User: Which surface of this TfoX/Sxy family protein from Clostridia does the minibinder cover?

Target: MGELQRLPNIGKELERQLYEVGITSPEELRRIGSRDAWLRIFAQDPSAGLAKLLALQGAIAGVNRNDLSETTKTNLQTFCSQYKPKRR

Starting binder: SMSRKQRIRIEIRRLIRRVKALLAESKNPAETEILKFILSAYIRYLRRASDSDDETFSEETAEKNLKKQSDYLKELAQ

A model of the two together, with the target as the first chain:
């Protein structure tokens, strides 16, 4: 089990994606932040969505992603949506 | 015959050309900034695919991601 998987919400696949984009430790993830970490992953894998961003924020905050405040969830949803294709 | 990694680099270059074409036609400043971010990310990805010393580069992951990246650009163009 790698160092990142010690954080809540981070499983094997998310750890692999973080490693792939140069984020290899909890300290690095905290420094970079959930939004920028998610963007690096999204650029490589555009199927990355809100669930993954919430997982990253929960990991940084030391909580289950389901326990993030509604304000935090809404702000992160708005952030993600700007990178998704718009309806025609 | 062309190596797997050579094929991946060709596909990344195609994605870069597609992003540049979208940028040339973009009339929305917010879309332009997103496309600039994507272009930069694909250029860095090409550098990783070209770096023989990068042990973190996965050909399997790249092939899967290239398909998703292509679909994403199609949706942006619609």

Model: Its second and third helices cover the target's Leu39 to Ser47, a helix running into a loop, along with target Tyr83 and Pro85. All structures and binding effects here are computed, with no experimental test.

User: The starting binder is the first baseline. What does p.Phe37Met/p.Tyr45Phe/p.Lys68Met do?

Model: Binder Phe37 rests on target Leu39 and Ala43, and Tyr45 on target Gln44. Lys68 forms a salt bridge with target Asp45, lies along Pro46 and hydrogen-bonds to Ser47. Predicted affinity is much lower, with no reliable placement. Methionine cannot replace lysine's polar bonds, which may contribute.

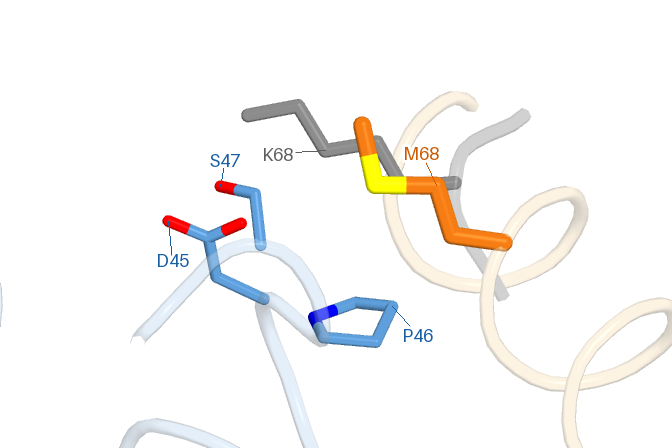
Binder p.Lys68Met beside target Asp45, Pro46 and Ser47, with the old side chain gray, the new orange and the target blue. The close-ups each come from a single predicted structure, whose polar contacts are dashed; the text follows the consensus of the predictions, so the two can differ.

User: And p.Tyr45Phe/p.Arg48Tyr/p.Tyr72Arg?

Model: Besides Tyr45's contact, Arg48 grazes target Glu20, while Tyr72 nestles against target Phe42 and both prolines, hydrogen-bonding to Tyr83's backbone. The set is predicted to diminish binding sharply, and docking is uncertain. Arginine probably suits that nonpolar patch poorly.

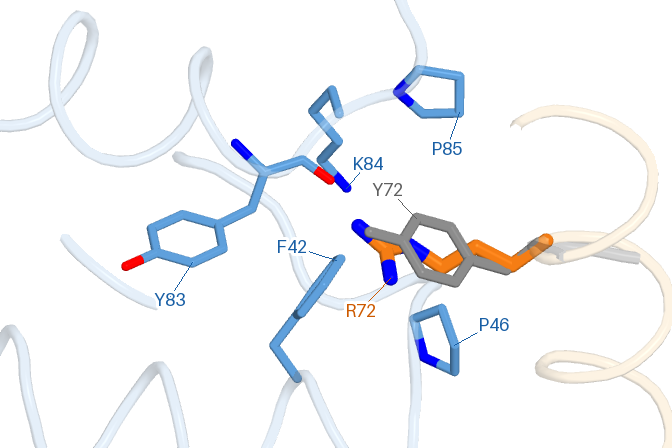
Binder p.Tyr72Arg, overlaid on the earlier pose, near target Phe42, Pro46, Tyr83 and Pro85.

User: What about p.Arg48Lys/p.Lys68Glu/p.Glu75Tyr?

Model: Arg48 skims target Glu20, Lys68 pairs with target Asp45, and Glu75 leans on target Pro85. Predicted affinity falls far, leaving no dependable pose. Glu68 could repel the likewise negative Asp45.

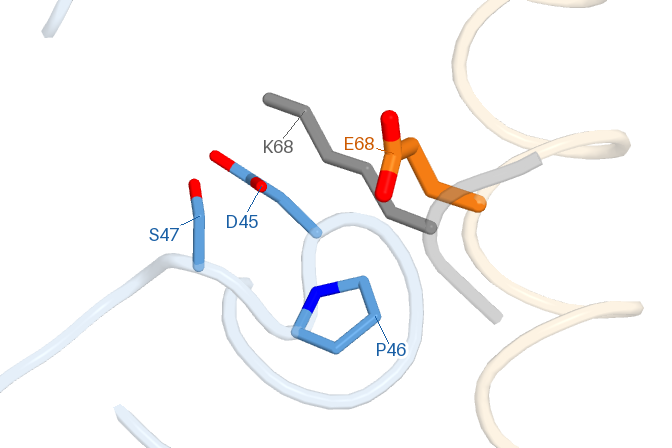
Binder p.Lys68Glu with target Asp45, Pro46 and Ser47.

User: How does p.Ile34Thr/p.Lys68Tyr/p.Glu75Phe fare?

Model: Ile34 contacts target Tyr83, and the other two meet target Asp45 and Pro85 as before. Predicted affinity is far lower, and the complex is unresolved. Threonine may offer too little nonpolar surface, or the new rings may crowd the loops.

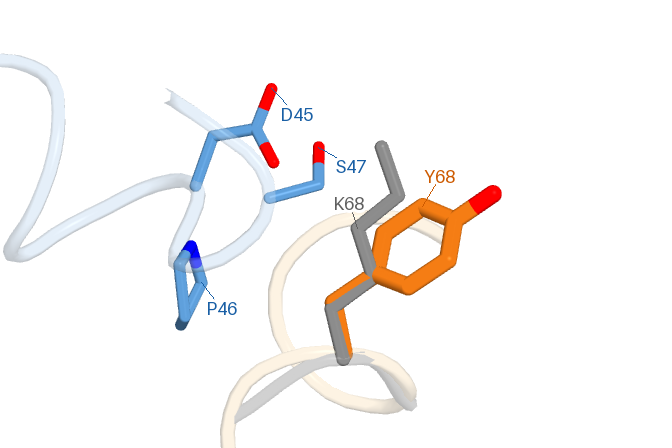
Binder p.Lys68Tyr, overlaid on the earlier pose, beside target Asp45, Pro46 and Ser47.

User: And p.Phe37Arg/p.Leu39Ala/p.Gln69Phe?

Model: Phe37 covers target Leu39 and Ala43; the binder's own Leu39 has no stable partner. Gln69 touches target Pro46 and hydrogen-bonds to Gln44's backbone. These replacements are predicted to diminish binding greatly, with no trustworthy arrangement. A charge facing nonpolar side chains at 37 is one suspect.

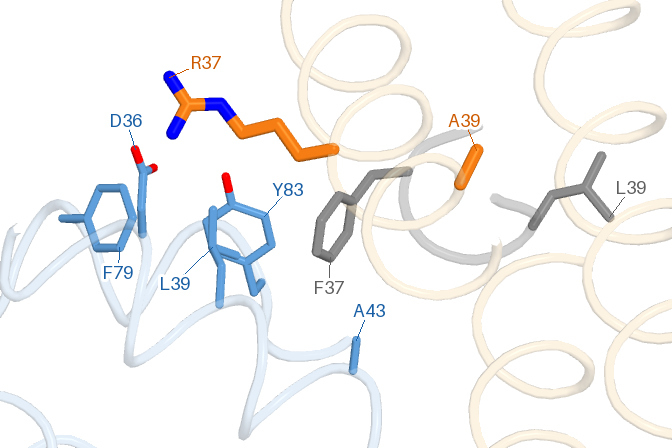
Binder p.Phe37Arg/p.Leu39Ala near target Leu39, Ala43 and Tyr83.

User: What happens with p.Phe37Leu/p.Arg44Lys/p.Lys67Arg?

Model: Of these, only Phe37 holds steady contacts, with target Leu39 and Ala43. Predicted affinity is higher, making this the baseline. Leu37 only brushes that pair, Lys44 grazes target Glu20, and Arg67 stays free. Binder Ala30 and Glu33 now reach target Tyr83, while Asn65 and Gln69 lose their bonds to target Gln44. The smaller leucine may let the helix settle toward Tyr83, though no replacement is tested alone.

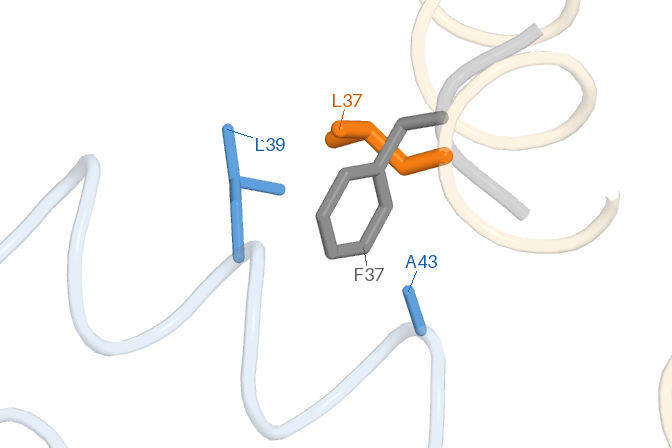
Binder p.Phe37Leu by target Leu39 and Ala43, with the old binder overlaid on the new pose.

User: Next, p.Glu31Ile/p.Tyr45Met/p.Gln69Ile?

Model: Glu31 has no regular partner, Tyr45 lies on target Gln44, and Gln69 touches target Pro46 while bonding to Ala43's backbone. The trio is predicted to boost binding and becomes the baseline. Ile31 skims target Gln82 and Tyr83, Met45 has no lasting contact, and Ile69 sits on Pro46. Binder Asn65 regains its bond to target Gln44. Nonpolar isoleucines plausibly suit the target's tyrosine and proline rings.

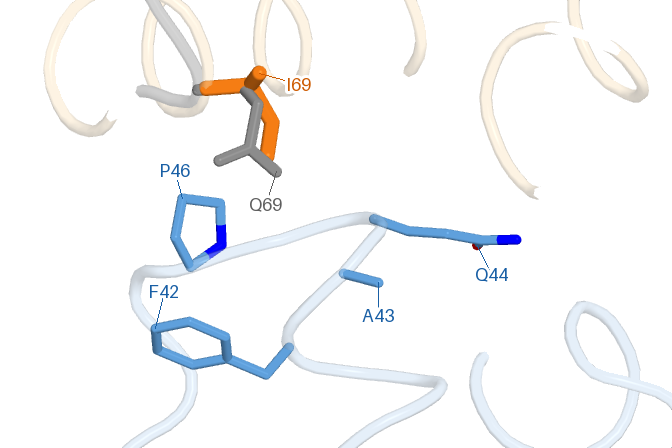
Binder p.Gln69Ile with target Ala43, Gln44 and Pro46.

User: What of p.Glu33Gln/p.Glu55Lys/p.Thr61Val?

Model: Glu33 rests against target Tyr83 and hydrogen-bonds to it; the others lack stable contacts. Predicted affinity is about level, so the baseline stays. Gln33 keeps both interactions, suggesting that charge is dispensable there. Val61 merely brushes target Arg16.

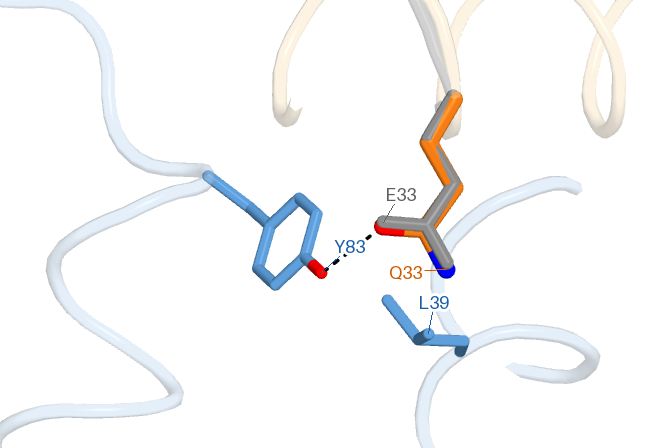
Binder p.Glu33Gln near target Leu39 and Tyr83.

User: And p.Ala30Asp/p.Glu33Asn/p.Ile38Phe?

Model: Ala30 meets target Gln82 and Tyr83, Glu33 bonds to that tyrosine, and Ile38 covers target Ala43. This round gives much lower predicted affinity. Asp30 and Asn33 lose their contacts, while Phe38 reaches target Phe42 and Ala43, which binder Ile34 leaves. Asparagine is probably too short, and the ring may displace Ile34.

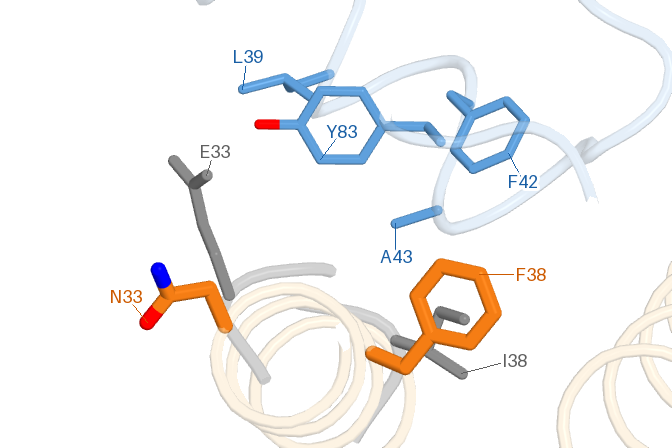
Binder p.Glu33Asn/p.Ile38Phe near target Phe42, Ala43 and Tyr83.

User: How about p.Glu33Arg/p.Ile38His/p.Tyr72Phe?

Model: Glu33 and Tyr72 both hydrogen-bond to target Tyr83, and Ile38 lies on target Ala43. Predicted binding weakens drastically, without a credible pose. Phe72 lacks the hydroxyl for its backbone bond, but either accompanying replacement could be responsible.

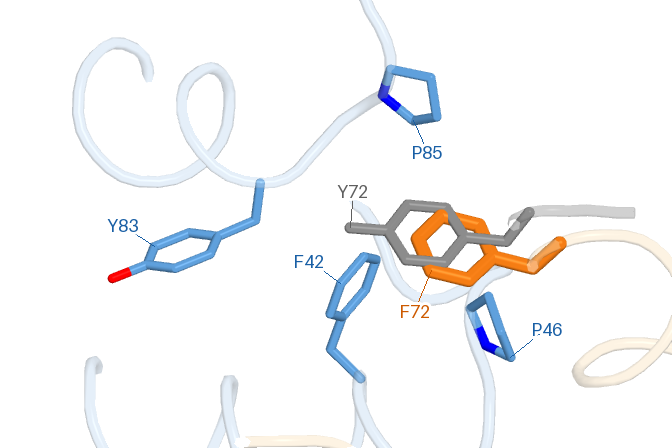
Binder p.Tyr72Phe among target Phe42, Pro46, Tyr83 and Pro85.

User: What does p.Ser40Gln/p.Lys64Arg/p.Lys68Ser do?

Model: Only Lys68 is steadily engaged, with target Asp45, Pro46 and Ser47. Predicted affinity hardly moves, and the baseline holds. Ser68 hydrogen-bonds to Asp45 and touches Pro46, while Arg64 grazes target Glu13. A neutral hydrogen bond can apparently stand in for the salt bridge.

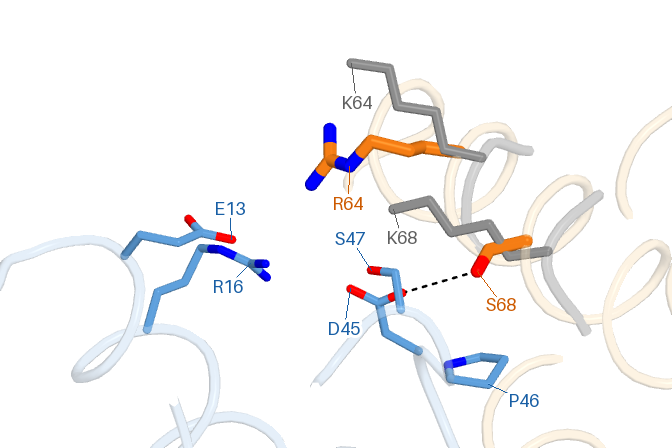
Binder p.Lys64Arg/p.Lys68Ser near target Glu13, Arg16, Asp45, Pro46 and Ser47.

User: And p.Asp53Asn/p.Lys64Arg/p.Lys68Ser?

Model: Asp53 and Lys64 have no fixed partners, and Lys68 grips the same target loop. Predicted affinity is essentially unchanged, as is the baseline. Ser68 bonds to target Asp45 and Ser47's backbone, again seeming to compensate. Arg64 approaches the similarly charged target Arg16 without evident net cost.

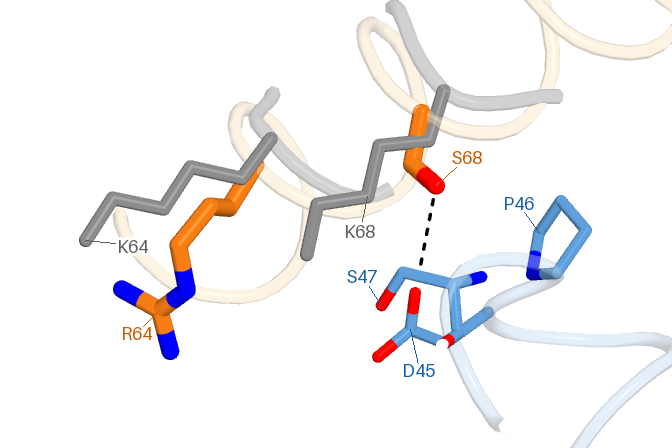
Binder p.Lys64Arg/p.Lys68Ser with target Asp45, Pro46 and Ser47.

User: What about p.Glu33Asp/p.Ile38Ala/p.Lys44Met?

Model: Glu33 holds target Tyr83, Ile38 covers target Ala43, and Lys44 lacks a steady partner. The combination is predicted to diminish binding substantially. Asp33 loses Tyr83, Ala38 scarcely reaches Ala43, and Met44 stays free. The two shortened side chains likely leave gaps.

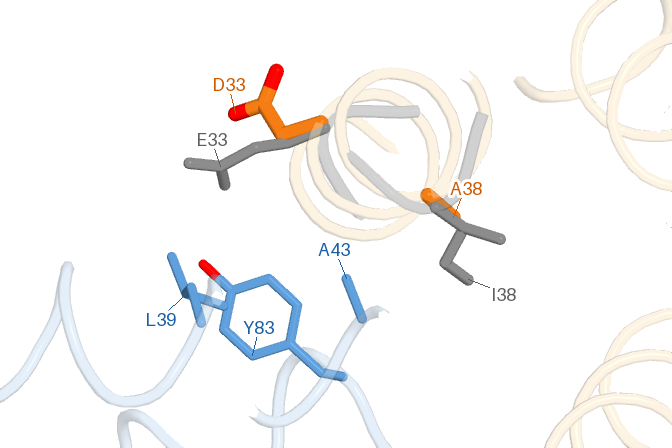
Binder p.Glu33Asp/p.Ile38Ala near target Leu39, Ala43 and Tyr83.

User: And p.Ile38Val/p.Ala41Pro/p.Asn65Gln?

Model: Ile38 sits on target Ala43, Ala41 brushes target Gln44, and Asn65 bonds to that glutamine's backbone. Predicted affinity is much lower. Val38 keeps its contact and Pro41 presses on Gln44, but Gln65 loses the bond, and binder Arg48 loses a salt bridge to target Glu20. Proline, lacking a backbone amide hydrogen, may distort the helix.

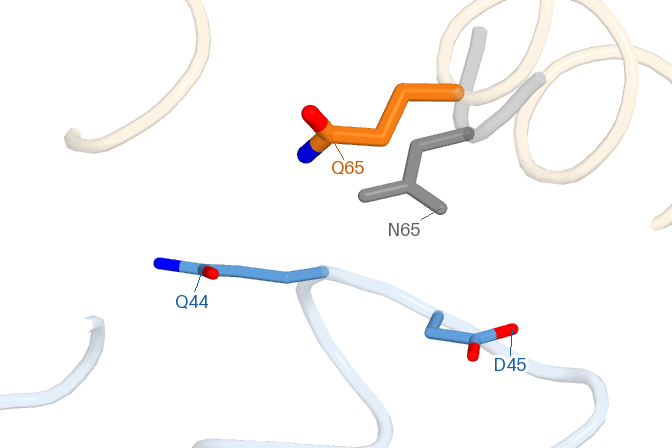
Binder p.Asn65Gln beside target Gln44 and Asp45.

User: How does p.Ile34Leu/p.Ile69Gly/p.Tyr72Asn fare?

Model: Ile34 contacts target Phe42, Ala43 and Tyr83, Ile69 covers target Pro46, and Tyr72 spans both target prolines and Phe42. Predicted affinity drops steeply. Leu34 keeps its partners and adds target Leu39, but Gly69 loses contact and Asn72 retains only Pro46. Stripping that nonpolar cover probably does the harm.

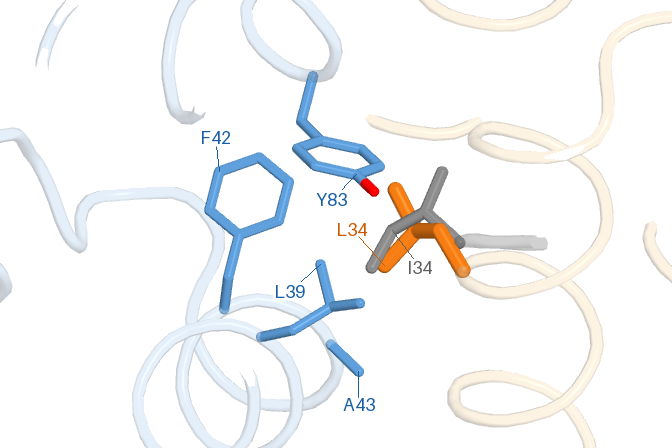
Binder p.Ile34Leu with target Leu39, Phe42, Ala43 and Tyr83.

User: And p.Leu37Met/p.Tyr42Phe/p.Lys68Arg?

Model: Leu37 touches target Leu39, Tyr42 bonds to target Gln44's backbone, and Lys68 pairs with target Asp45. Predicted affinity is similar, leaving the baseline in place. Met37 touches target Leu39 and Arg40, Arg68 preserves lysine's interactions, and binder Phe42 loses its bond, which therefore seems expendable.

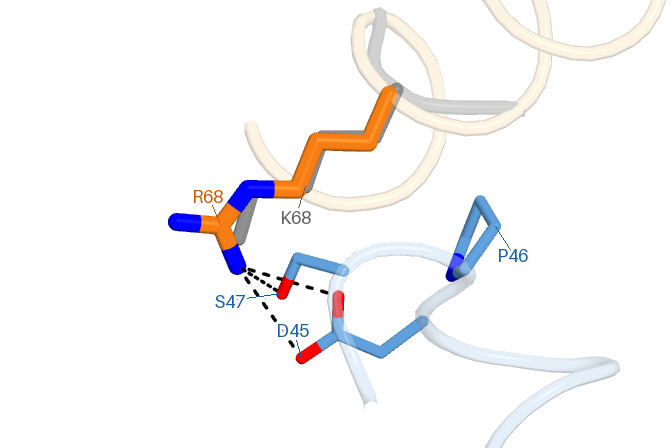
Binder p.Lys68Arg beside target Asp45, Pro46 and Ser47.

User: Which design comes out best, and what does this target want?

Model: The round seven design leads in predicted affinity, carrying p.Glu31Ile/p.Phe37Leu/p.Arg44Lys/p.Tyr45Met/p.Lys67Arg/p.Gln69Ile.

Final binder: SMSRKQRIRIEIRRLIRRVKALLAESKNPAITEILKLILSAYIKMLRRASDSDDETFSEETAEKNLRKISDYLKELAQ

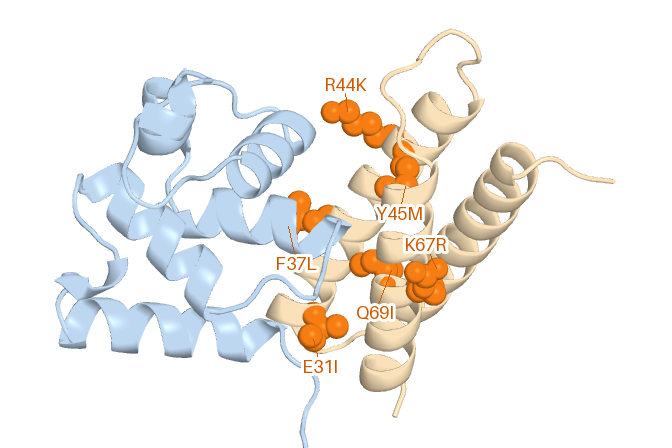
The final complex, with the target pale blue, the binder pale orange and side chains differing from the start as orange spheres.

The predictions favor nonpolar cover over target Leu39, Phe42, Ala43 and Pro46: isoleucine at binder positions 34, 38 and 69, and leucine or methionine at 37. Binder Tyr72 spans the target's prolines and bonds to Tyr83's backbone. That target tyrosine also suits a small Ala30 and a glutamate or glutamine at 33.

At the polar edge, the predictions favor a hydrogen-bond donor at binder 68 (lysine, arginine or serine) facing target Asp45, with Asn65 against target Gln44 and Arg48 against target Glu20.

They disfavor sets that put an acidic or bulky nonpolar residue at 68, shorten 33, replace Ile38 or Tyr72, or insert a mid-helix proline. Since replacements always come in threes, each individual preference remains an inference.